Scientist: The only aromatic residue in this site is a phenylalanine, on a loop beside a helical stretch rich in acidic and aliphatic side chains. The target is an RNA-polymerase-subunit kinase from Oryza, possibly just one domain, and the binder is a nanobody.

The target reads: MKPAGKPYDLCRPGTLPYTSPEQLAGNRCYGPAVDMWALGCIMGELLTGAPLFGGDMTEKELLADLTANLCDQLKELLYDVLPELSPAAREVLSGLLAFDPEKRMTAVEALEHRWFADEPKKAEFPGFA

The starting nanobody, numbered sequentially like the target, reads: QVQLQESGGGLVQAGGSLRLSCAASGRTRFIRAMGWFRQAPGKEREFVAAIIFYDGSTKYVDSVKGRFTISRDNSKNTVYLEMNSLKPEDTAVYYCGAAYFANDYIRTPEGINYWGQGTQVTVSS

Structure prediction before any mutation:
């Protein structure tokens, strides 16, 4: 029996579309970086009106897709789909959706980011300002 | 970028049928809807039909309801417009369109992010 309290083996509801690359690879639920990936997926879904990832894919297909294509997917998302995002919002979204959990924006970095720390004189969700 | 390639246009007698195809290629991951518009000479580009990828629902302009059917293949990169009982007033250049946002705005040209080059449909009496 694995130890009780194995962290983050329990992903939030809404499983595959919010599952991080390291979870898909079998390095499940290590550290809060998994939650930050899910937050990036939620942010992207709120901005676009639909889940960013997953669709009709299996776990293996999704891992392969993210491994090969995430950089291009983020460029498409930030510059083709959401061209009016502020530079600050782009930094946050891309930071949350970093493939490598060691490079992913942490909760501390997010809370100190100018997009969240400043009053919204420049940063806002597109279409809701 | 997204590229859209239409095919299937041509000349047909009134009462005939045509099937238009539109293949999407390039960076299509976030396309949420595709559809067809048409433009007759001297007129504005008008909505014909759309399919919403999320739920498969379809929308049509009233003048084509019951005659035209939009569908999407299993690969999800190609949409079709089956046009039956064609009339001379259906004569136009038909444009495929693709959209990032699947709302009622897709019924207008402003809701479309990418356009094909168009394919001519001519219906003779």
């Amino acid at each position: 029996m694995k130890p009780a309290g194995k962290p983050y083996d329990l992903c939030r509801p809404g499983t595959l579309p919010y599952t991080s690359p390291e979870q898909l690879a079998g390095n499940r639920c290590y550290g809060p970086a998994v939650d930050m990936w899910a937050l990036g997926c939620i942010m992207g879904e709120l901005l676009t009106g639909a889940p960013l990832f997953g669709g009709d894919m299996t776990e293996k297909e999704l891992l392969a897709d993210l491994t090969a294509n995430l950089c291009d997917q983020l460029k498409e998302l930030l510059y083709d789909v959401l061209p009016e995002l502020s530079p600050a919002a782009r930094e946050v979204l891309s930071g949350l959706l970093a493939f490598d959990p060691e490079k992913r924006m942490t909760a501390v970095e997010a809370l100190e980011h100018r997009w969240f720390a400043d009053e919204p004189k420049k940063a806002e969700f597109p279409g809701f300002a | 970028q997204v590229q859209l390639q239409e095919s299937g246009g041509g000349l047909v007698q009134a009462g005939g049928s045509l099937r238009l195809s539109c293949a999407a290629s390039g960076r299509t991951r976030f396309i949420r809807a595709m559809g067809w518009f048409r433009q007759a000479p001297g007129k504005e580009r008008e909505f014909v039909a759309a399919i919403i990828f999320y739920d498969g629902s379809t929308k049509y302009v009233d003048s084509v309801k019951g005659r035209f059917t939009i569908s999407r293949d299993n690969s999800k990169n190609t949409v079709y417009l089956e046009m039956n009982s064609l009339k001379p007033e259906d004569t136009a250049v038909y444009y495929c369109g693709a959209a990032y946002f699947a709302n009622d705005y897709i019924r207008t040209p402003e809701g479309i992010n990418y356009w094909g080059q168009g394919t001519q449909v001519t219906v003779s009496s």

How do they meet?

Colleague: The structures are computed, so every binding effect is a prediction, not a measurement. In the binder's CDR1, F30 lies against target L52, Q73, E76, L77 and V81. Binder R27 and R29 form salt bridges with target D80 and D65, while binder R32 meets target A50 and P51. In CDR3, Y100 covers target D80 and V81, and F101 touches target T48. The framework's K76 pairs with target D56.

Scientist: Take the best design at each point as the parent sequence. Is binding preserved in the mutant with F30→L and Y100→R?

Colleague: No, it's predicted to be greatly reduced, and no reliable bound arrangement emerges. Both substitutions remove aromatic rings that touch target V81, but their effects can't be separated here.

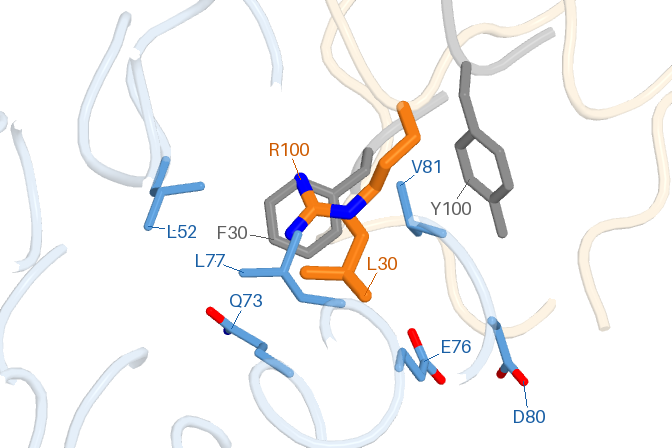
F30→L and Y100→R near target L77, D80 and V81, with old side chains gray, new ones orange and target residues blue. Throughout, dashed lines are the polar contacts of just the one model drawn; the text goes by what most predictions agree on, which may be fewer bonds.

Scientist: After R29→Y, does the binder bind more or less avidly?

Colleague: More avidly, the prediction suggests. The arginine's salt bridge to target D65 goes, but the tyrosine keeps target Q73 and reaches that loop phenylalanine, F53. The backbones of binder Y29 and F30 also hydrogen-bond to target E76, though binder R32 leaves target A50. The new contacts seem to outweigh an exposed charge pair. This becomes the parent sequence.

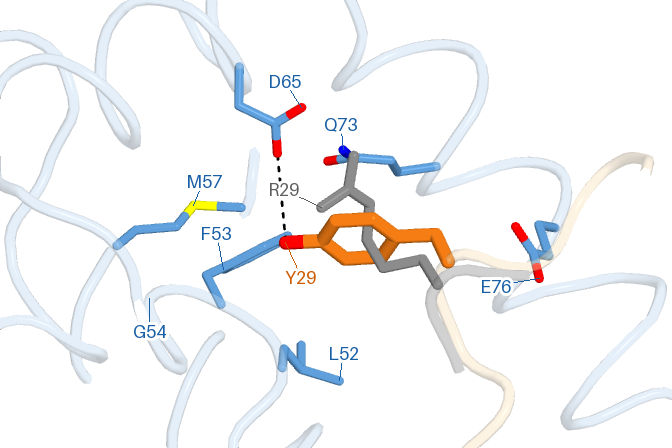
R29→Y near target F53, D65, Q73 and E76.

Scientist: Do Y29→K, R32→N and F101→I together favour binding or disfavour it?

Colleague: They favour it, as modelled. K29 trades target F53 for a hydrogen bond to the target's L52 backbone. N32 rests against target A50, giving up arginine's backbone bonds to P51 and L52. I101 keeps target T48 but loses L82. Elsewhere, binder R27 pairs with target E76, CDR2's Y54 meets target A50, and binder A102 bonds backbone to backbone with target T48, while F30's bond to E76 goes. No single substitution can be credited, and all three carry forward.

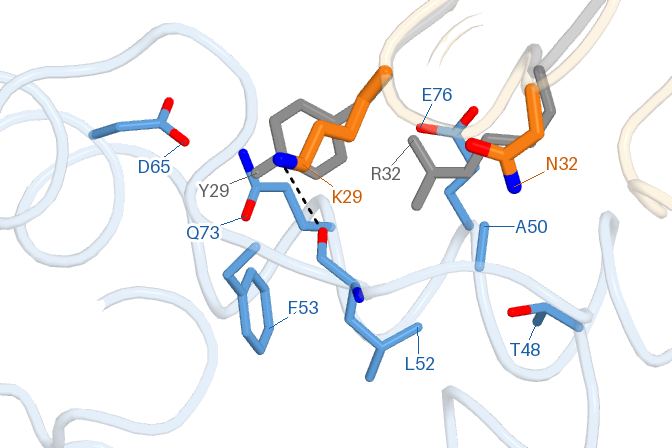
Y29→K and R32→N near target A50, L52, F53 and Q73.

Scientist: How would binding shift if the binder took on N32→L?

Colleague: It would likely weaken greatly, with no dependable complex predicted. Asparagine sits against target A50, and leucine is similar in size but cannot hydrogen-bond through its side chain. Since arginine also serves here, polarity may matter, though the A50 contact alone doesn't explain it.

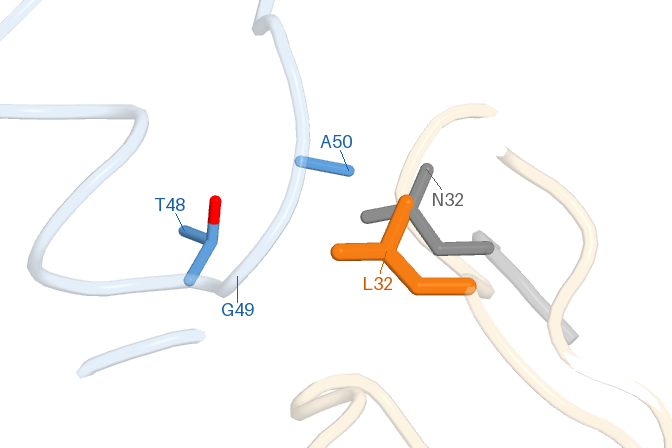
N32→L near target T48, G49 and A50.

Scientist: What's your best estimate of whether F30→Y strengthens, weakens or preserves binding?

Colleague: Weakens it greatly, by this estimate, and the mutant finds no convincing position on the target. The phenylalanine nestles against target L52, L77 and V81, where an added hydroxyl may be costly to accommodate.

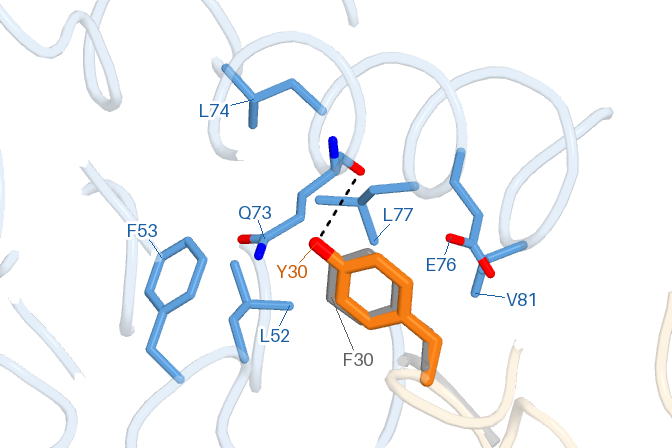
F30→Y near target L52, Q73, L77 and V81.

Scientist: Is binding preserved in the A102→H mutant?

Colleague: No, it's predicted to be reduced. Alanine's backbone bond to target T48 disappears, and histidine only grazes T48 and G49. Binder R27 loses its salt bridge to target E76, although binder K29 gains a backbone bond there. The polar ring may keep the two backbones from settling together.

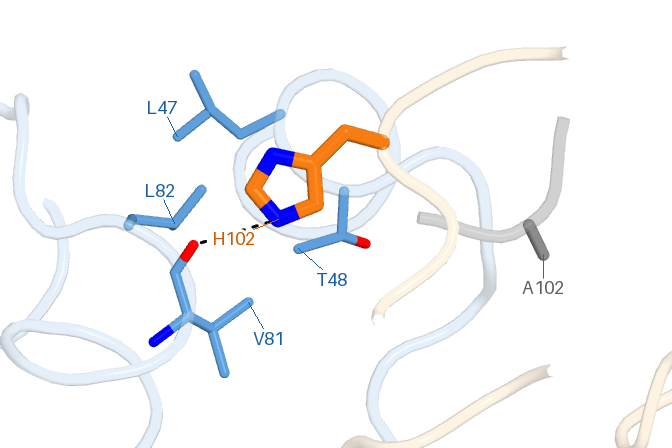
A102→H near target L47 and T48, with the old binder laid onto the new pose.

Scientist: After Y100→M and A102→I, does it bind more or less avidly?

Colleague: More avidly, by prediction. M100 keeps target V81 and lets go of D80. I102 retains the backbone bond to target T48 and adds contact with G49, while binder K76 settles against target D56. Aliphatic side chains plausibly suit these small, uncharged neighbours, though either substitution could be responsible. Both enter the parent sequence.

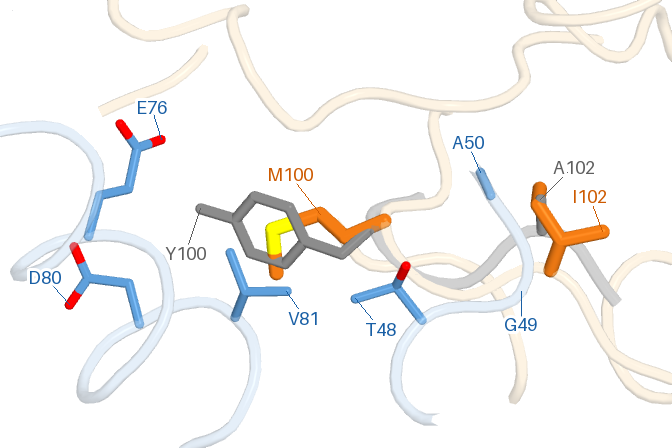
Y100→M and A102→I near target T48, G49, D80 and V81.

Scientist: Do K29→N and I102→S favour binding or disfavour it?

Colleague: They strongly disfavour it in the prediction, which yields no trustworthy complex. Asparagine may be too short for lysine's bond to target L52, and serine offers little surface to target G49. Either could be the cause.

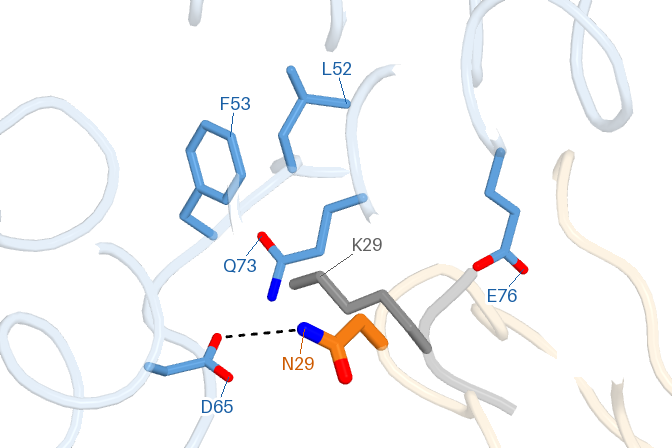
K29→N near target L52, F53 and Q73.

Scientist: How would binding shift with F30→W, I101→F and I102→E?

Colleague: It's expected to weaken sharply, with no clear bound arrangement. Tryptophan may crowd target L77 and V81, and glutamate brings charge beside target G49. Phenylalanine at binder position 101 meets target T48 in earlier designs, so it is a less obvious suspect.

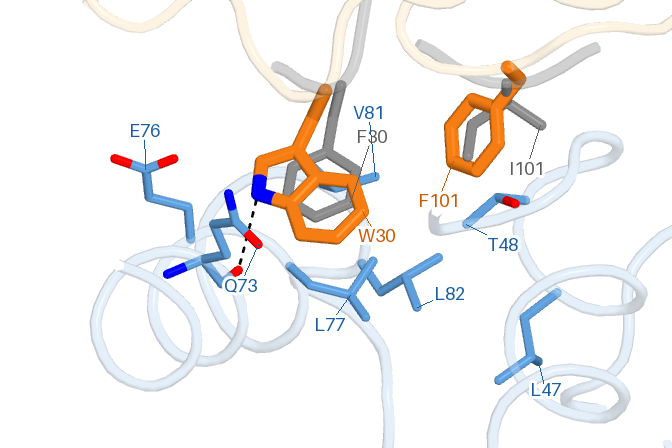
F30→W and I101→F near target T48, L77, V81 and L82.

Scientist: Would you estimate that K29→V strengthens, weakens or preserves binding?

Colleague: Weakens it greatly, by this estimate. Valine still touches target Q73 but cannot hydrogen-bond to the L52 backbone, and a new salt bridge from binder R72 to target D56 doesn't compensate. Since tyrosine and lysine both reach the target's L52–F53 loop, I infer that reach matters.

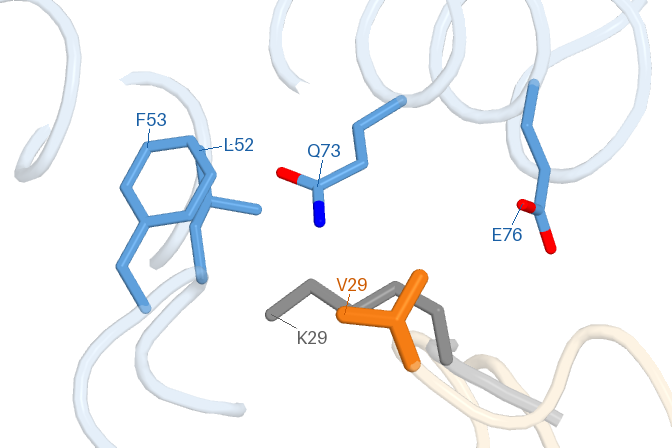
K29→V near target L52, F53 and Q73.

Scientist: Is binding preserved with M100→G and I101→R?

Colleague: No, the predicted loss is large. Glycine only brushes target T48 and V81, and arginine leaves T48 for L82. Binder K29 swaps target L52 for D65, binder R27 loses target E76, and binder K76 loses target D56. Binder F30 gains target L52 and binder N113 bonds to the target's V81 backbone, but these apparently cannot replace CDR3's nonpolar contacts.

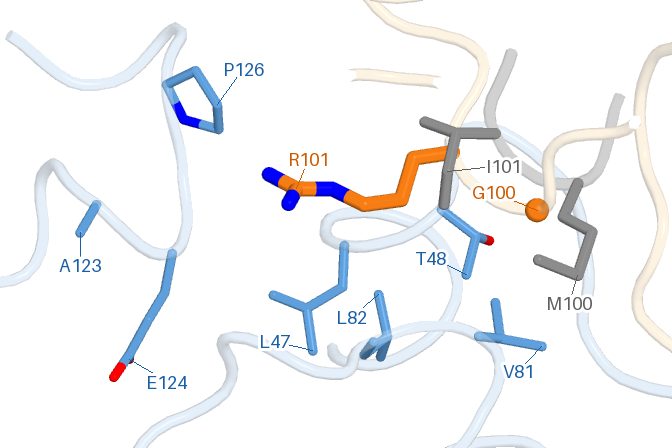
M100→G and I101→R near target T48, V81 and L82.

Scientist: After F30→L, I102→V and N103→Q, does it bind more or less avidly?

Colleague: Far less avidly, it seems, as no credible complex is predicted. The first two trim side chains facing target L77 and G49, respectively, whereas binder N103 has no lasting target contact. Lost nonpolar surface is a plausible cause, but nothing is isolated here.

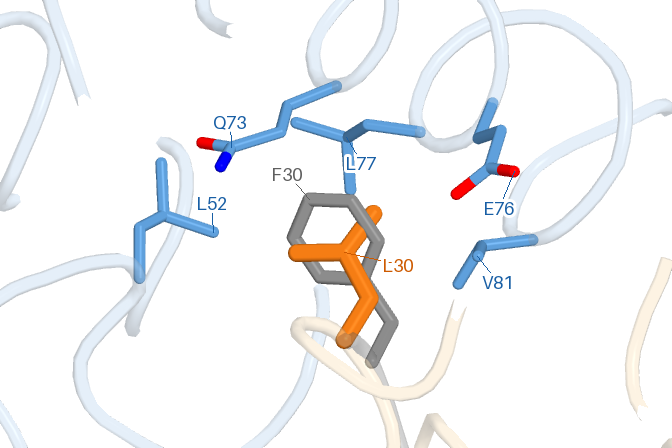
F30→L near target Q73, E76, L77 and V81.

Scientist: Does I101→A favour binding or disfavour it?

Colleague: It strongly disfavours it, as computed, leaving the binder's placement uncertain. Isoleucine leans on target T48, and a lone methyl group probably cannot cover that surface.

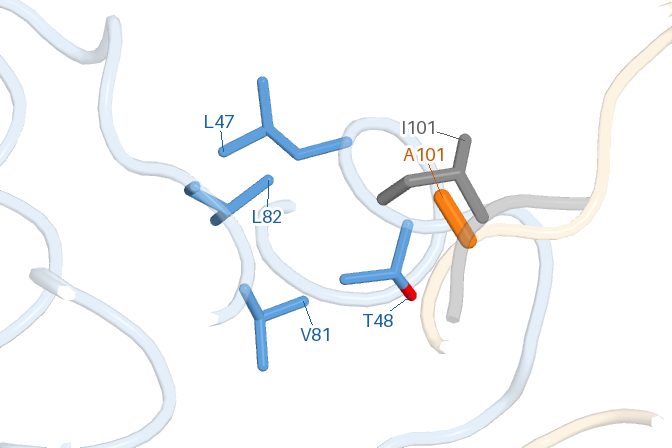
I101→A near target L47, T48, V81 and L82.

Scientist: How would binding shift with F30→L alone?

Colleague: It would likely weaken greatly. In the model, leucine keeps target E76, L77 and V81 but loses Q73, and neighbouring binder K29 abandons target L52 for D65. Hydrophobicity alone seems insufficient; the broad ring may also hold CDR1 in place.

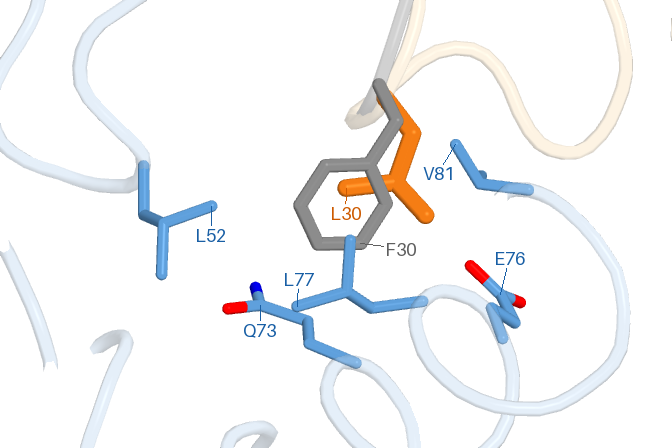
F30→L near target L52, Q73, L77 and V81.

Scientist: Your best estimate for I101→L: does it strengthen, weaken or preserve binding?

Colleague: Preserves it, by this estimate. Leucine meets target T48 as isoleucine does, suggesting that nonpolar bulk matters more than the exact branch point. With no clear gain, the parent sequence keeps isoleucine.

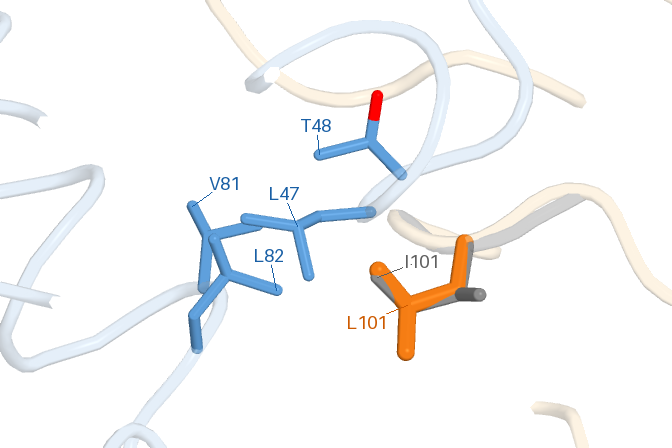
I101→L near target L47, T48, V81 and L82.

Scientist: Is binding preserved with F30→Q, Y54→F and I102→V?

Colleague: No, it's predicted to fall steeply, with no assured placement. Glutamine brings a polar amide to target L77 and V81, position 54 loses its hydroxyl near target A50 and P51, and valine offers target G49 less bulk. I suspect position 30, given its other mutants, but can't single it out.

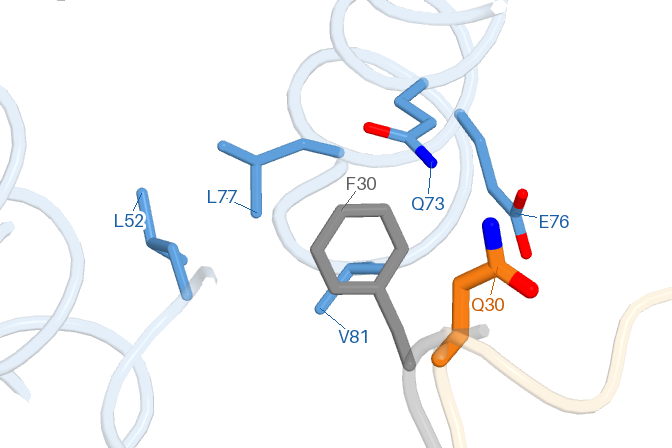
F30→Q near target Q73, L77 and V81, with the mutant laid onto the earlier design's pose.

Scientist: After I101→M and N103→D, does it bind more or less avidly?

Colleague: Much less avidly, according to the prediction. Methionine shifts from target T48 to L82, and binder R27 gains some packing with target E76. Neither residue at position 103 touches the target steadily. Losing T48 may be the cost, though the added negative charge could contribute.

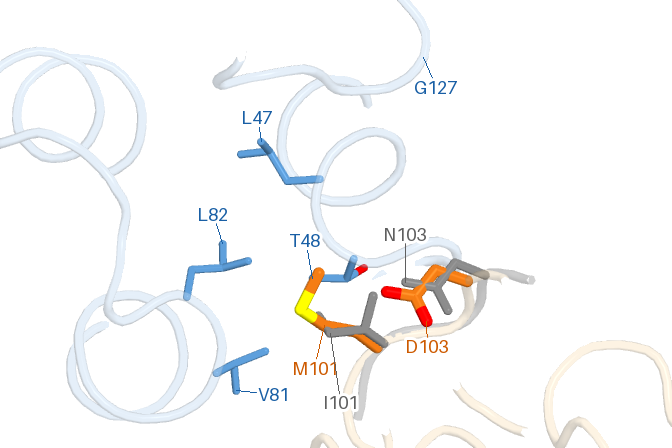
I101→M and N103→D near target T48, V81 and L82.

Scientist: In the present parent sequence, does F30→Y favour binding or disfavour it?

Colleague: It's predicted to disfavour it, though less severely than before. Tyrosine keeps target Q73, E76, L77 and V81 and adds a hydrogen bond to the Q73 backbone. That bond may not repay the cost of taking the hydroxyl out of water.

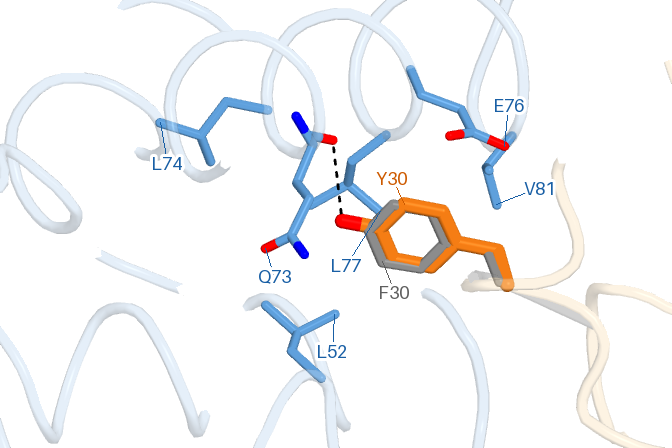
F30→Y near target Q73, E76, L77 and V81.

Scientist: Which design is best overall?

Colleague: The one carrying R29→K, R32→N, Y100→M, F101→I and A102→I. It is predicted to bind far better than the start, with a confidently modelled interface.

Its sequence is: QVQLQESGGGLVQAGGSLRLSCAASGRTKFINAMGWFRQAPGKEREFVAAIIFYDGSTKYVDSVKGRFTISRDNSKNTVYLEMNSLKPEDTAVYYCGAAMIINDYIRTPEGINYWGQGTQVTVSS

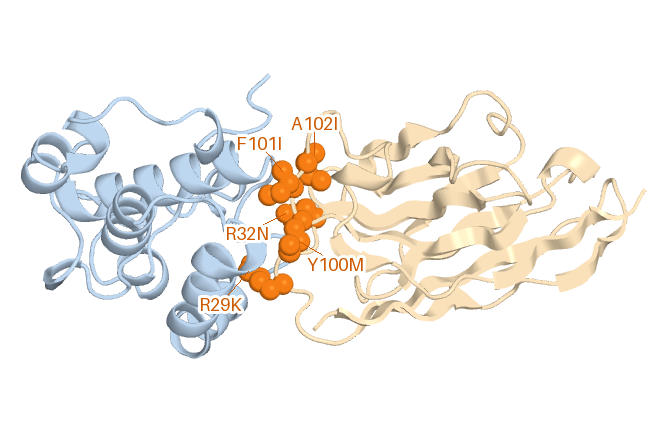
The whole final complex, with the target pale blue, the binder pale orange and side chains that differ from the start as orange spheres.

Scientist: So what does this target want from a binder?

Colleague: The predictions favour phenylalanine at binder position 30, against target Q73, E76, L77 and V81. Position 29 suits a side chain that reaches the target's L52–F53 loop, such as lysine or tyrosine, and position 32 a polar one. In CDR3, they favour isoleucine or leucine at 101 against target T48, flanked by M100 on target V81 and I102 on target G49, a pair supported only jointly. The backbone bond from position 102 to T48 seems worth keeping. Binder R27, Y54 and K76 complete the interface, though none is varied alone. The predictions argue against leucine or tyrosine at 30, valine at 29, leucine at 32, alanine at 101 and histidine at 102, and against trading close packing for extra salt bridges.